Mutating an antibody Fv against a Nocardia MoaD/ThiS family protein

The target is a MoaD/ThiS family protein from Nocardia: MHTVILPAALRVHADGIPKVQCPGSTLDDVISHLTRQYPGIGSRIISADNTIRRFVNIYVDDEDVRSLNGMSTPLQEGATIIILSAVAGG

The starting Fv, with its heavy chain (HC) and light chain (LC) each numbered sequentially: VH: QVQLQQSGSEMARPGASVKLPCKASGDDLDDSYFHWVKQRHGHGPEWIGNIYYSTDTTNYAEKFKNKVTLTVDRSSRTVYMHLSRLTSEDSAVYYCTRVSLFDDDDYWGQGTSLTVSS VL: DILMTQTPLSLPVSLGDQASISCRSSQNLQDSNGNNLLEWYLQRPGQSPKLLIYKASIRLSGVPDRFSGSGSGTDFTLKISRVEAEDLGIYYCFQGLQYPYTFGGGTKLEIK

The predicted pose of the binder on its target:
């Protein structure tokens, strides 16, 4: 089981909850589970070609997954997954 | 999918004000920034500022702070750029563009050509 | 303000040539996560700008793979491996790191 921390903008699609527990051996598995549980989240995180959205960053245990294996990043038991979204400014 | 409708041409006299619409159709806009870009003929684009659709939070380039005000009318799904104290230097094409926090594509209007002449 | 300087200002080519466009910023464009917040746009004659590449090197969906972006920090390059007619126009680099967002002065890709 892993803890997924949601940005404020996605919480409306998870009944206002800031953290969700999800199983999975890879990030793909976790996002799939998260999407089945909260259908509005998947398309906002992942494009149709299974790449992470332009203004979305995903961190597994404080490491940006783009520096790891992307969606195929393996997860150790009890991983923390942080999803952030922002347009930079100033 | 979002489409942005801008007026094609606007005419104004020096010293006047104008209100340029950018009407959005399509998807939910709550997670959207709307940016405005000025492009004078033969010149590169200049970023004017943006507005966050759901909160009306604005940011402006310093050059445009005393010239431009951005507003949202949610009932008509329209973002407005208000330009004041017009001079010939304000004659340009003005683009609106929409960027979603959760979408990869920018959506651009076709631009409004503003002509300020006496 | 972050100054964005492009070279060359004009790049005449024959169709099928490789093209290379440089962009230099007055400040490091990496955010706190190490992402280079540099974008490339193409403006074809009579059209609005169109995004090609974001985060210096990531192609937008639908952009042909003959376009590639590279570079980090303050020095960035856009390459077109085989120029086609639809690639002609003016290319702009853009920084989205801090307000005000700024564009480069442009590079006109045109036929010799």
């Amino acid at each position: 089981m892993h803890t997924v921390i949601l940005p404020a903008a996605l919480r409306v699609h998870a009944d206002g909850i800031p953290k969700v527990q999800c199983p999975g051996s890879t990030l793909d598995d976790v996002i799939s589970h998260l999407t089945r549980q909260y259908p509005g989240i998947g398309s906002r995180i992942i494009s149709a070609d299974n790449t992470i959205r332009r203004f979305v960053n995903i961190y597994v245990d404080d490491e940006d997954v783009r520096s790891l294996n992307g969606m195929s990043t393996p997860l150790q038991e009890g991983a923390t997954i942080i999803i952030l979204s922002a347009v930079a400014g100033g | 999918q979002v489409q942005l409708q801008q007026s094609g041409s606007e005419m104004a006299r020096p010293g006047a004000s104008v209100k340029l619409p950018c009407k959005a159709s399509g998807d939910d806009l709550d997670d959207s920034y709307f940016h405005w870009v000025k492009q004078r003929h033969g010149h590169g684009p200049e970023w004017i500022g943006n507005i966050y659709y759901s909160t009306d939070t604005t940011n402006y380039a310093e050059k445009f702070k005393n010239k431009v005000t951005l507003t949202v009318d949610r009932s008509s799904r329209t973002v407005y750029m208000h330009l004041s104290r017009l001079t010939s230097e304000d004659s340009a094409v003005y683009y609106c563009t929409r960027v979603s926090l959760f979408d990869d594509d920018d959506y651009w209007g076709q631009g409004t050509s503003l002509t300020v002449s006496s | 303000d972050i100054l964005m300087t492009q070279t060359p200002l004009s790049l005449p080519v024959s169709l099928g040539d490789q093209a290379s466009i440089s962009c230099r910023s007055s400040q490091n464009l990496q955010d706190s996560n190490g992402n280079n917040l540099l974008e490339w746009y193409l403006q074809r004659p009579g059209q609005s700008p169109k995004l090609l590449i974001y985060k210096a090197s990531i192609r937008l969906s639908g952009v042909p793979d003959r376009f590639s972006g590279s570079g980090s920090g303050t020095d960035f390059t856009l390459k077109i491996s085989r120029v086609e007619a639809e690639d002609l126009g003016i290319y702009y680099c853009f920084q989205g790191l801090q307000y005000p967002y700024t564009f480069g002065g442009g590079t006109k890709l045109e036929i010799k």

All structures and binding effects here are predictions drawn from modelled interfaces, not measurements.

Step 1. LC Y54 lies against target R54 and LC Y99 against G89, while LC I58 and G96 graze R66 and A88. Do LC Y54K, I58T, G96D and Y99F make a better or a worse binder? A far worse one, by prediction, so the starting design remains the parent. No reliable pose emerges. A lysine beside the target's arginine could be repelled, but four simultaneous mutations obscure the cause.

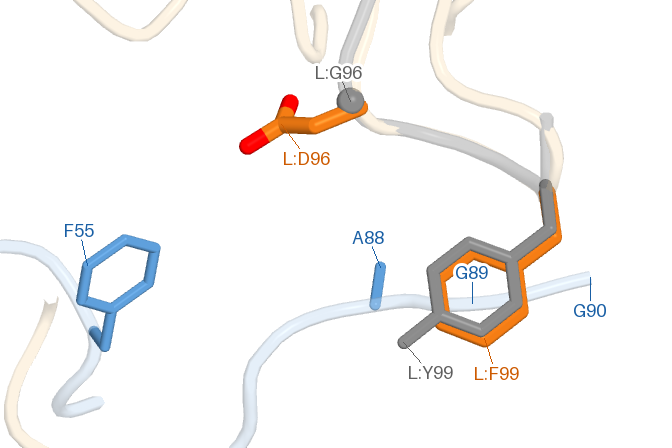
LC Y99F and G96D, overlaid on the parent's pose near target F55 and A88 to G90, with old side chains gray, new ones orange and target residues blue. Only one of the repeated predictions is pictured each time, with dashes for its possible hydrogen bonds; the text counts only contacts that most of the models share.

Step 2. HC V99 rests on target F55, LC L97 brushes A88 and G89, and LC Y99 packs against G89. Is HC V99I with LC L97S and Y99S affinity-enhancing, affinity-reducing or neutral? Affinity-reducing, as modelled. Its placement is uncertain, though two small serines plausibly offer less surface to the target's tail.

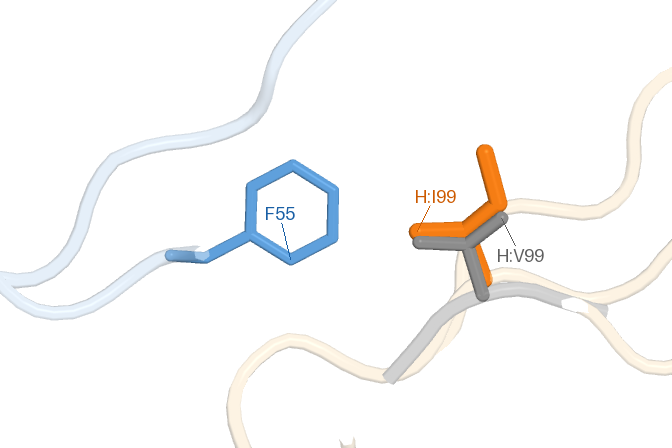
HC V99I beside target F55.

Step 3. HC L101 covers target A86 and V87, LC Y99 meets G89, and LC Y101 hydrogen-bonds to the backbone of A88. Should HC L101F with LC Y99R and Y101F be considered a downgrade? Yes, a predicted downgrade, with no dependable pose. Phenylalanine lacks the hydroxyl that bond probably requires, which may contribute.

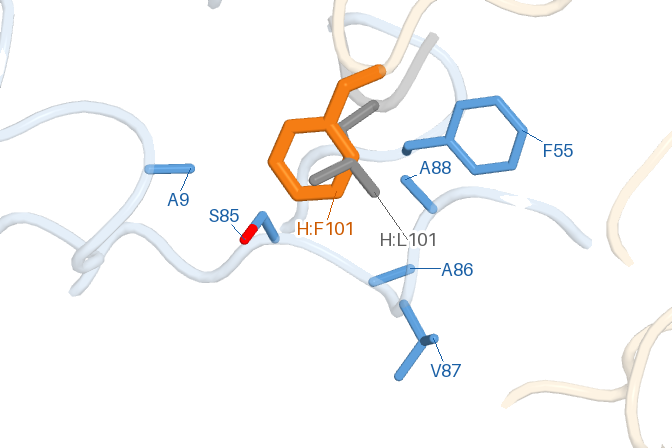
HC L101F near target S85, A86 and V87.

Step 4. HC D104 forms a salt bridge with target R53 and hydrogen-bonds to the backbone of R54. LC L97, Q98 and Y99 line the tail from A88 to G90. Would HC D104N with LC L97V, Q98S and Y99R bind better or worse? Far worse, the prediction says, and the complex is left unresolved. Asparagine keeps aspartate's shape without its charge, so losing the salt bridge is one candidate cause.

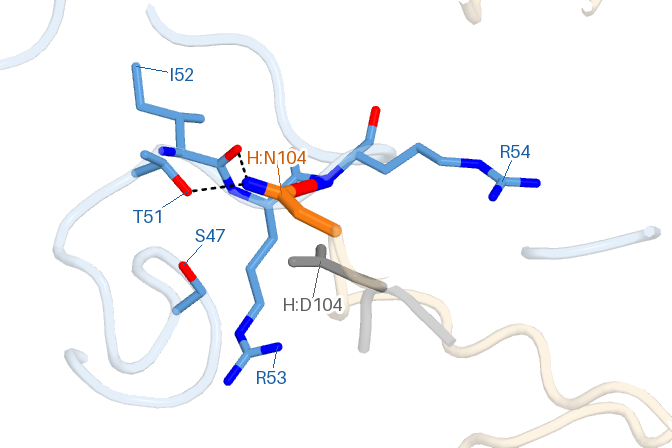
HC D104N beside target R53 and R54.

Step 5. HC F102 sits among target A9, L10, R44, V56 and S85. HC D103 skims R53 to F55, and LC Y54 lies on R54. How should HC F102W and D103Y with LC Y54E be classified? As strongly affinity-reducing in the model. Without a trustworthy pose, the blame cannot be divided among the three.

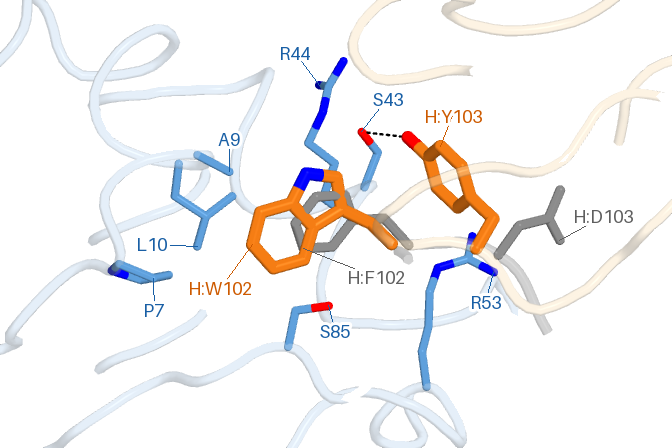
HC F102W and D103Y near target A9, L10, R44 and R53.

Step 6. Is HC F102L alone, replacing the ring nestled against target A9, L10 and V56, a downgrade from the parent? Yes, it is computed to be one. The new contacts are uncertain, but leucine is also hydrophobic, so this pocket probably needs the size or flat face of a ring.

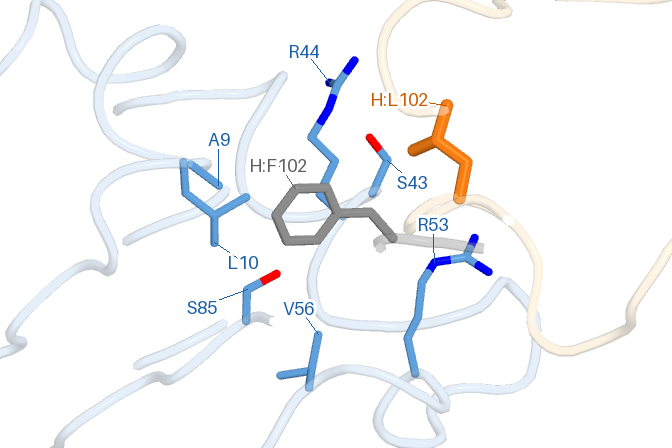
HC F102L among target A9, L10, R44 and V56.

Step 7. HC S100 just reaches target F55, HC F102 occupies the pocket, HC D104 pairs with R53, and LC Y54 packs against R54. Do HC S100G, F102S and D104M with LC Y54I help or hurt? They are expected to hurt binding badly. No convincing pose is found, perhaps because two aromatic contacts and a salt bridge are given up together.

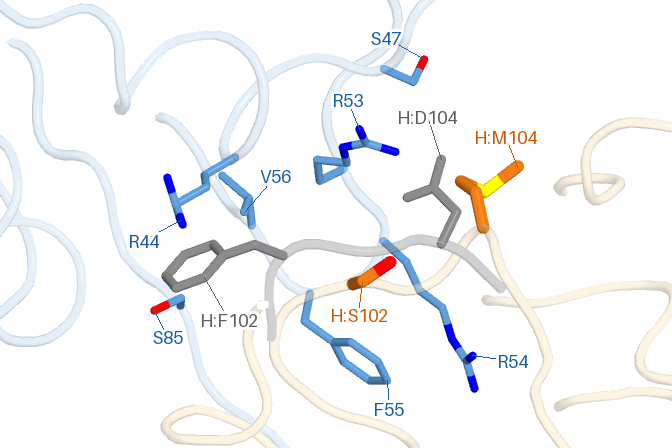
HC F102S and D104M, overlaid on the parent's pose near target R44, R53, R54 and V56.

Step 8. HC F102 fills its pocket, LC N35 lightly touches target N57 and D64, and LC Y99 and Y101 hold G89 and A88. Does HC F102D with LC N35Q, Y99L and Y101F raise affinity, lower it or leave it unchanged? It lowers predicted affinity and yields no firm pose. Burying a carboxylate beside target L10 and V56 would probably be costly, although that mutation is not isolated.

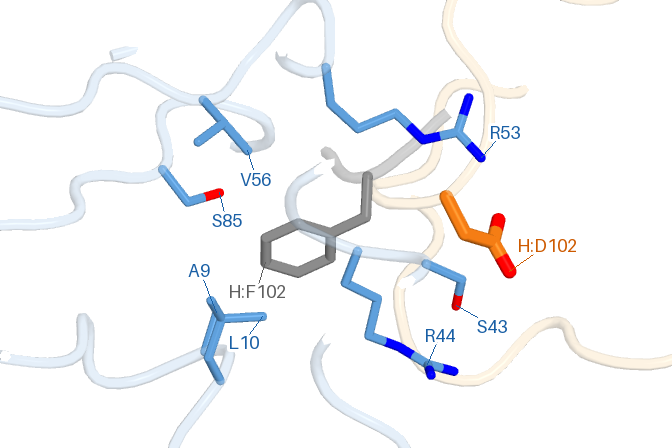
HC F102D among target A9, L10, R44 and V56.

Step 9. HC D104 grips target R53 and R54, whereas LC L97 and Q98 only skirt the tail. Does HC D104H with LC L97F and Q98T count as a downgrade? Yes, a large one by prediction, with the binding mode undetermined. All three variants lacking HC D104 fare very poorly, suggesting that its charge matters, though each carries other mutations.

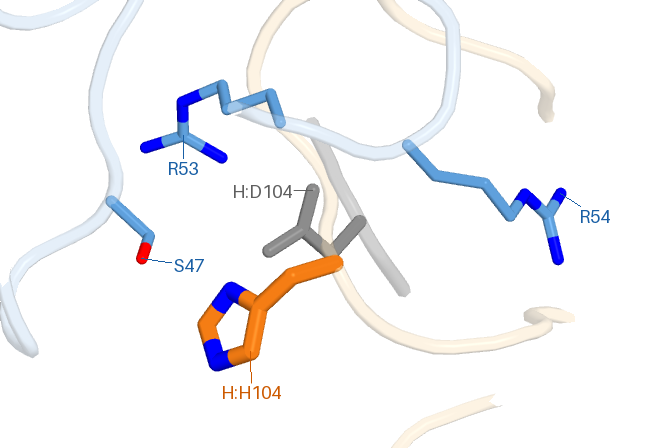
HC D104H near target S47, R53 and R54.

Step 10. HC Y33, in the first heavy-chain loop, leans on target V87. Does HC Y33L give a better or a worse binder? A worse one, as computed. The model cannot place it securely, but leucine may lack the reach and breadth to cover that valine.

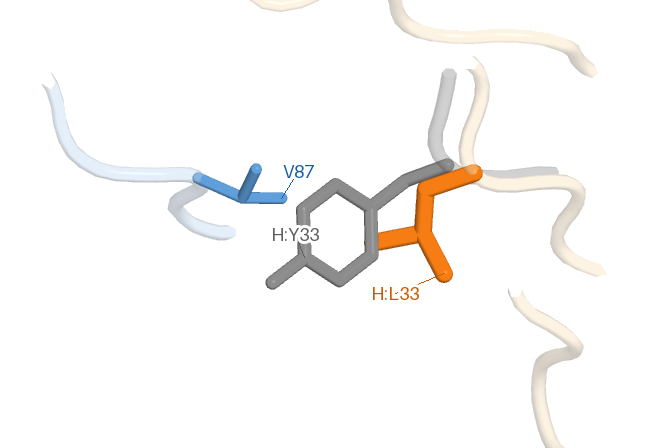
HC Y33L beside target V87.

Step 11. HC L101 lies on target A86 and V87, next to HC F102 in the pocket. Is HC L101R with F102W affinity-enhancing, affinity-reducing or neutral? Affinity-enhancing by prediction, and it becomes the parent. The arginine hydrogen-bonds to target S85 and still packs against V87. The tryptophan keeps the phenylalanine's neighbors and its backbone bond to R53, while HC H35 and LC Y101 gain contacts with G89. Fuller filling of the pocket or the added bonds could explain the gain. Evidently F102W can be accommodated, which casts suspicion on its companions in step 5.

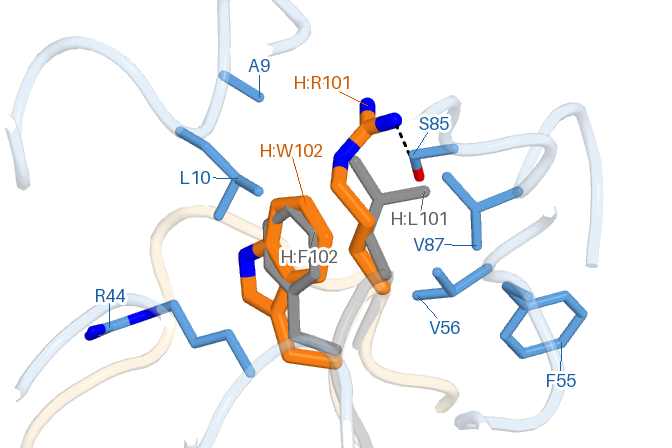
HC F102W and L101R near target A9, L10, R44, S85 and V87.

Step 12. LC N33 hydrogen-bonds to target Y59, LC Y54 rests on R54, and LC Y99 now barely reaches A88. Are LC N33V, Y54V and Y99W a downgrade? Yes, according to the model. LC V33 cannot make the hydrogen bond and hardly touches Y59, a likely cost. LC V54 still meets R54, while the bulky LC W99 only grazes G89.

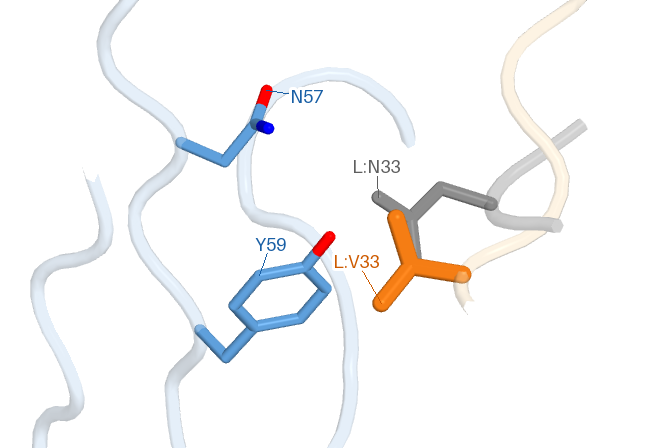
LC N33V near target N57 and Y59.

Step 13. HC Y33 now spans target V87 to G89, and LC Y101 bonds to the backbone of A88 and G89. Do HC Y33Q and LC Y101H improve or weaken binding? They weaken predicted binding. The glutamine scarcely touches V87, and the histidine stays against G89 but loses both bonds. A salt bridge from HC D28 to target R44 also disappears. Shorter or slimmer side chains seem to hold the tail less well.

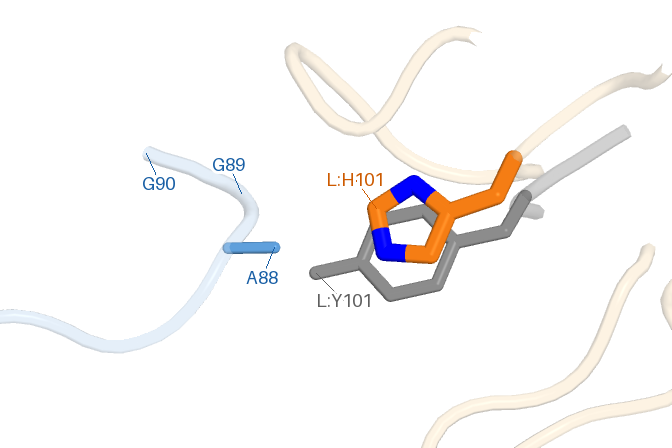
LC Y101H beside target A88, G89 and G90.

Step 14. HC R101 bonds to target S85 and packs against V87, HC S100 brushes F55 and V87, and HC T55 and LC G96 have no lasting contact. Where does HC T55D, S100N and R101L with LC G96L fall: enhancing, reducing or neutral? It is modelled as affinity-enhancing, and all four carry forward. The restored leucine covers A86 and V87 and bonds to S85 through a backbone hydrogen bond, so the arginine appears dispensable. LC L96 lightly meets F55 and the tail, HC N100 grazes F55, and HC D55 stays clear. LC N35 gains a bond to target D64 and LC K55 packs against R66, perhaps outweighing lost contacts with G89.

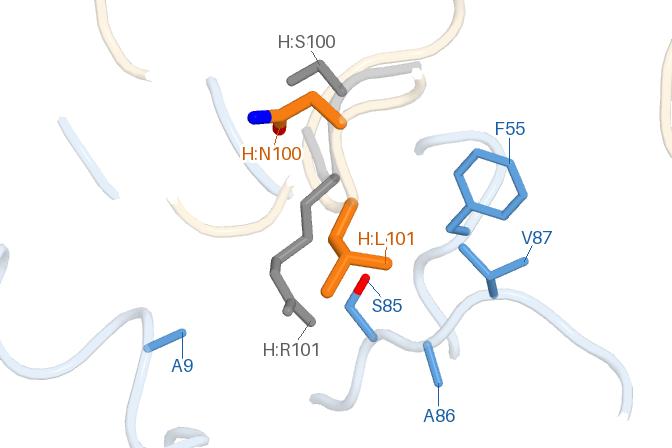
HC R101L and S100N near target F55, S85, A86 and V87.

Step 15. HC D31 makes only glancing contact with target A9. Should HC D31N be considered a downgrade? No, it is a predicted upgrade and the new parent. The asparagine touches A9 just as lightly. HC W102 gains target L84, while HC L101 loses A86 and HC D106 loses its salt bridge to R54. Removing a charge near the hydrophobic pocket may help, but the contacts offer no clear explanation.

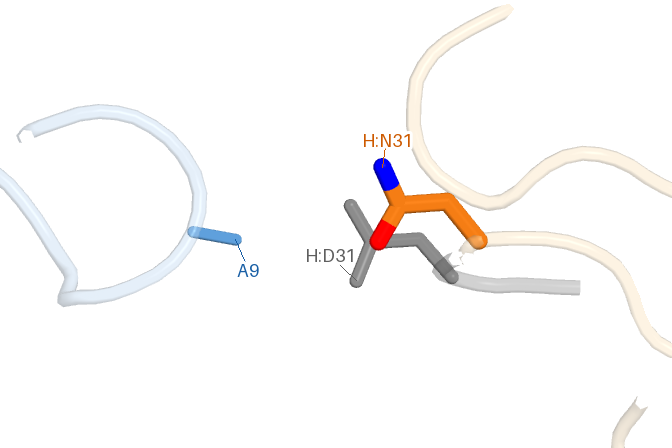
HC D31N beside target A9.

Step 16. HC Y52 has no persistent contact, LC L37 skims target A88, and LC L97 skims A88 and G89. Do HC Y52F with LC L37Q and L97V make a better or a worse binder? A better one, by computation, and all three are kept. Neither HC F52 nor LC Q37 steadily touches the target, and LC V97 brushes A88 to G90. HC L101 regains A86 as LC Y99 lets go of G90. The benefit may be indirect, through loop positioning.

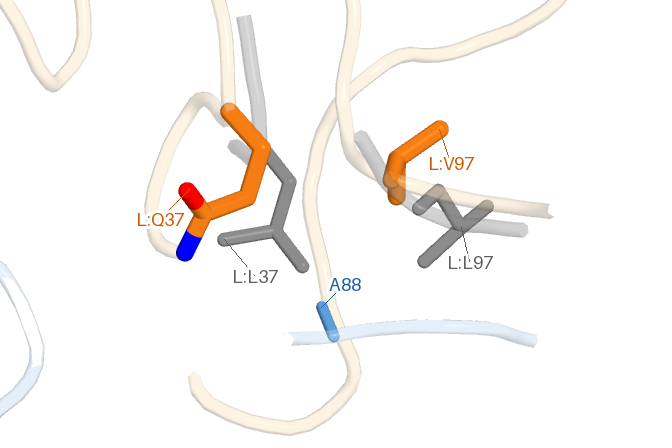
LC L97V and L37Q near target A88.

Step 17. LC Y54, a framework residue, packs against target R54. Is LC Y54D affinity-enhancing, affinity-reducing or neutral? Sharply affinity-reducing in the prediction, so the parent stands. The aspartate does form a salt bridge with R54. However, LC L51 loses that arginine, HC L101 loses A86, and HC Y33 slips from V87 to A88. The ring probably supports the arginine, and the surrounding packing, in a way that a charge cannot replace.

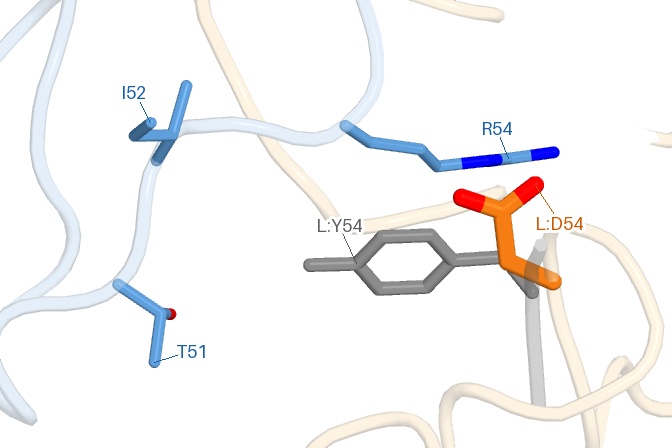
LC Y54D near target T51, I52 and R54.

The best design comes from step 16 and carries HC D31N, Y52F, T55D, S100N and F102W with LC L37Q, G96L and L97V. It is predicted to bind far better than the start, with a confidently modelled interface. Its sequence: VH: QVQLQQSGSEMARPGASVKLPCKASGDDLDNSYFHWVKQRHGHGPEWIGNIFYSDDTTNYAEKFKNKVTLTVDRSSRTVYMHLSRLTSEDSAVYYCTRVNLWDDDDYWGQGTSLTVSS VL: DILMTQTPLSLPVSLGDQASISCRSSQNLQDSNGNNQLEWYLQRPGQSPKLLIYKASIRLSGVPDRFSGSGSGTDFTLKISRVEAEDLGIYYCFQLVQYPYTFGGGTKLEIK

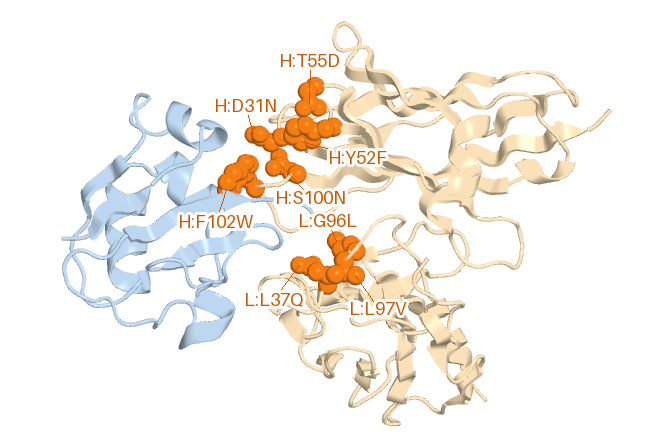
The final complex, with the target pale blue, the binder pale orange and side chains that differ from the start as orange spheres.

What does this target want from a binder? The predictions favor a large aromatic at HC 102, where tryptophan reaches target P7, A9, L10, R44, I45, V56, L84 and S85. They favor acids for the two arginines: HC D103 and D104 pair with target R53, and LC E39 with R54. That second arginine also appears to want the ring of LC Y54, since every variant replacing it loses ground.

Along the target's tail, the predictions favor HC Y33 and L101 against V87, LC Y101 bonding to the backbone of A88, and LC Y99 against G89. HC V99 covers target F55, the amides of LC N33 and N35 bond to Y59 and D64, and a neutral amide is preferred to an acid at HC 31. They argue against shrinking HC 102 or HC 33, removing the charge at HC 104, or trading LC Y54 for an acid merely to gain a salt bridge. Only the preferences at HC 31, HC 33 and LC 54, and the advantage of phenylalanine over leucine at HC 102, rest on single mutations; the others are inferred from combinations and modelled contacts.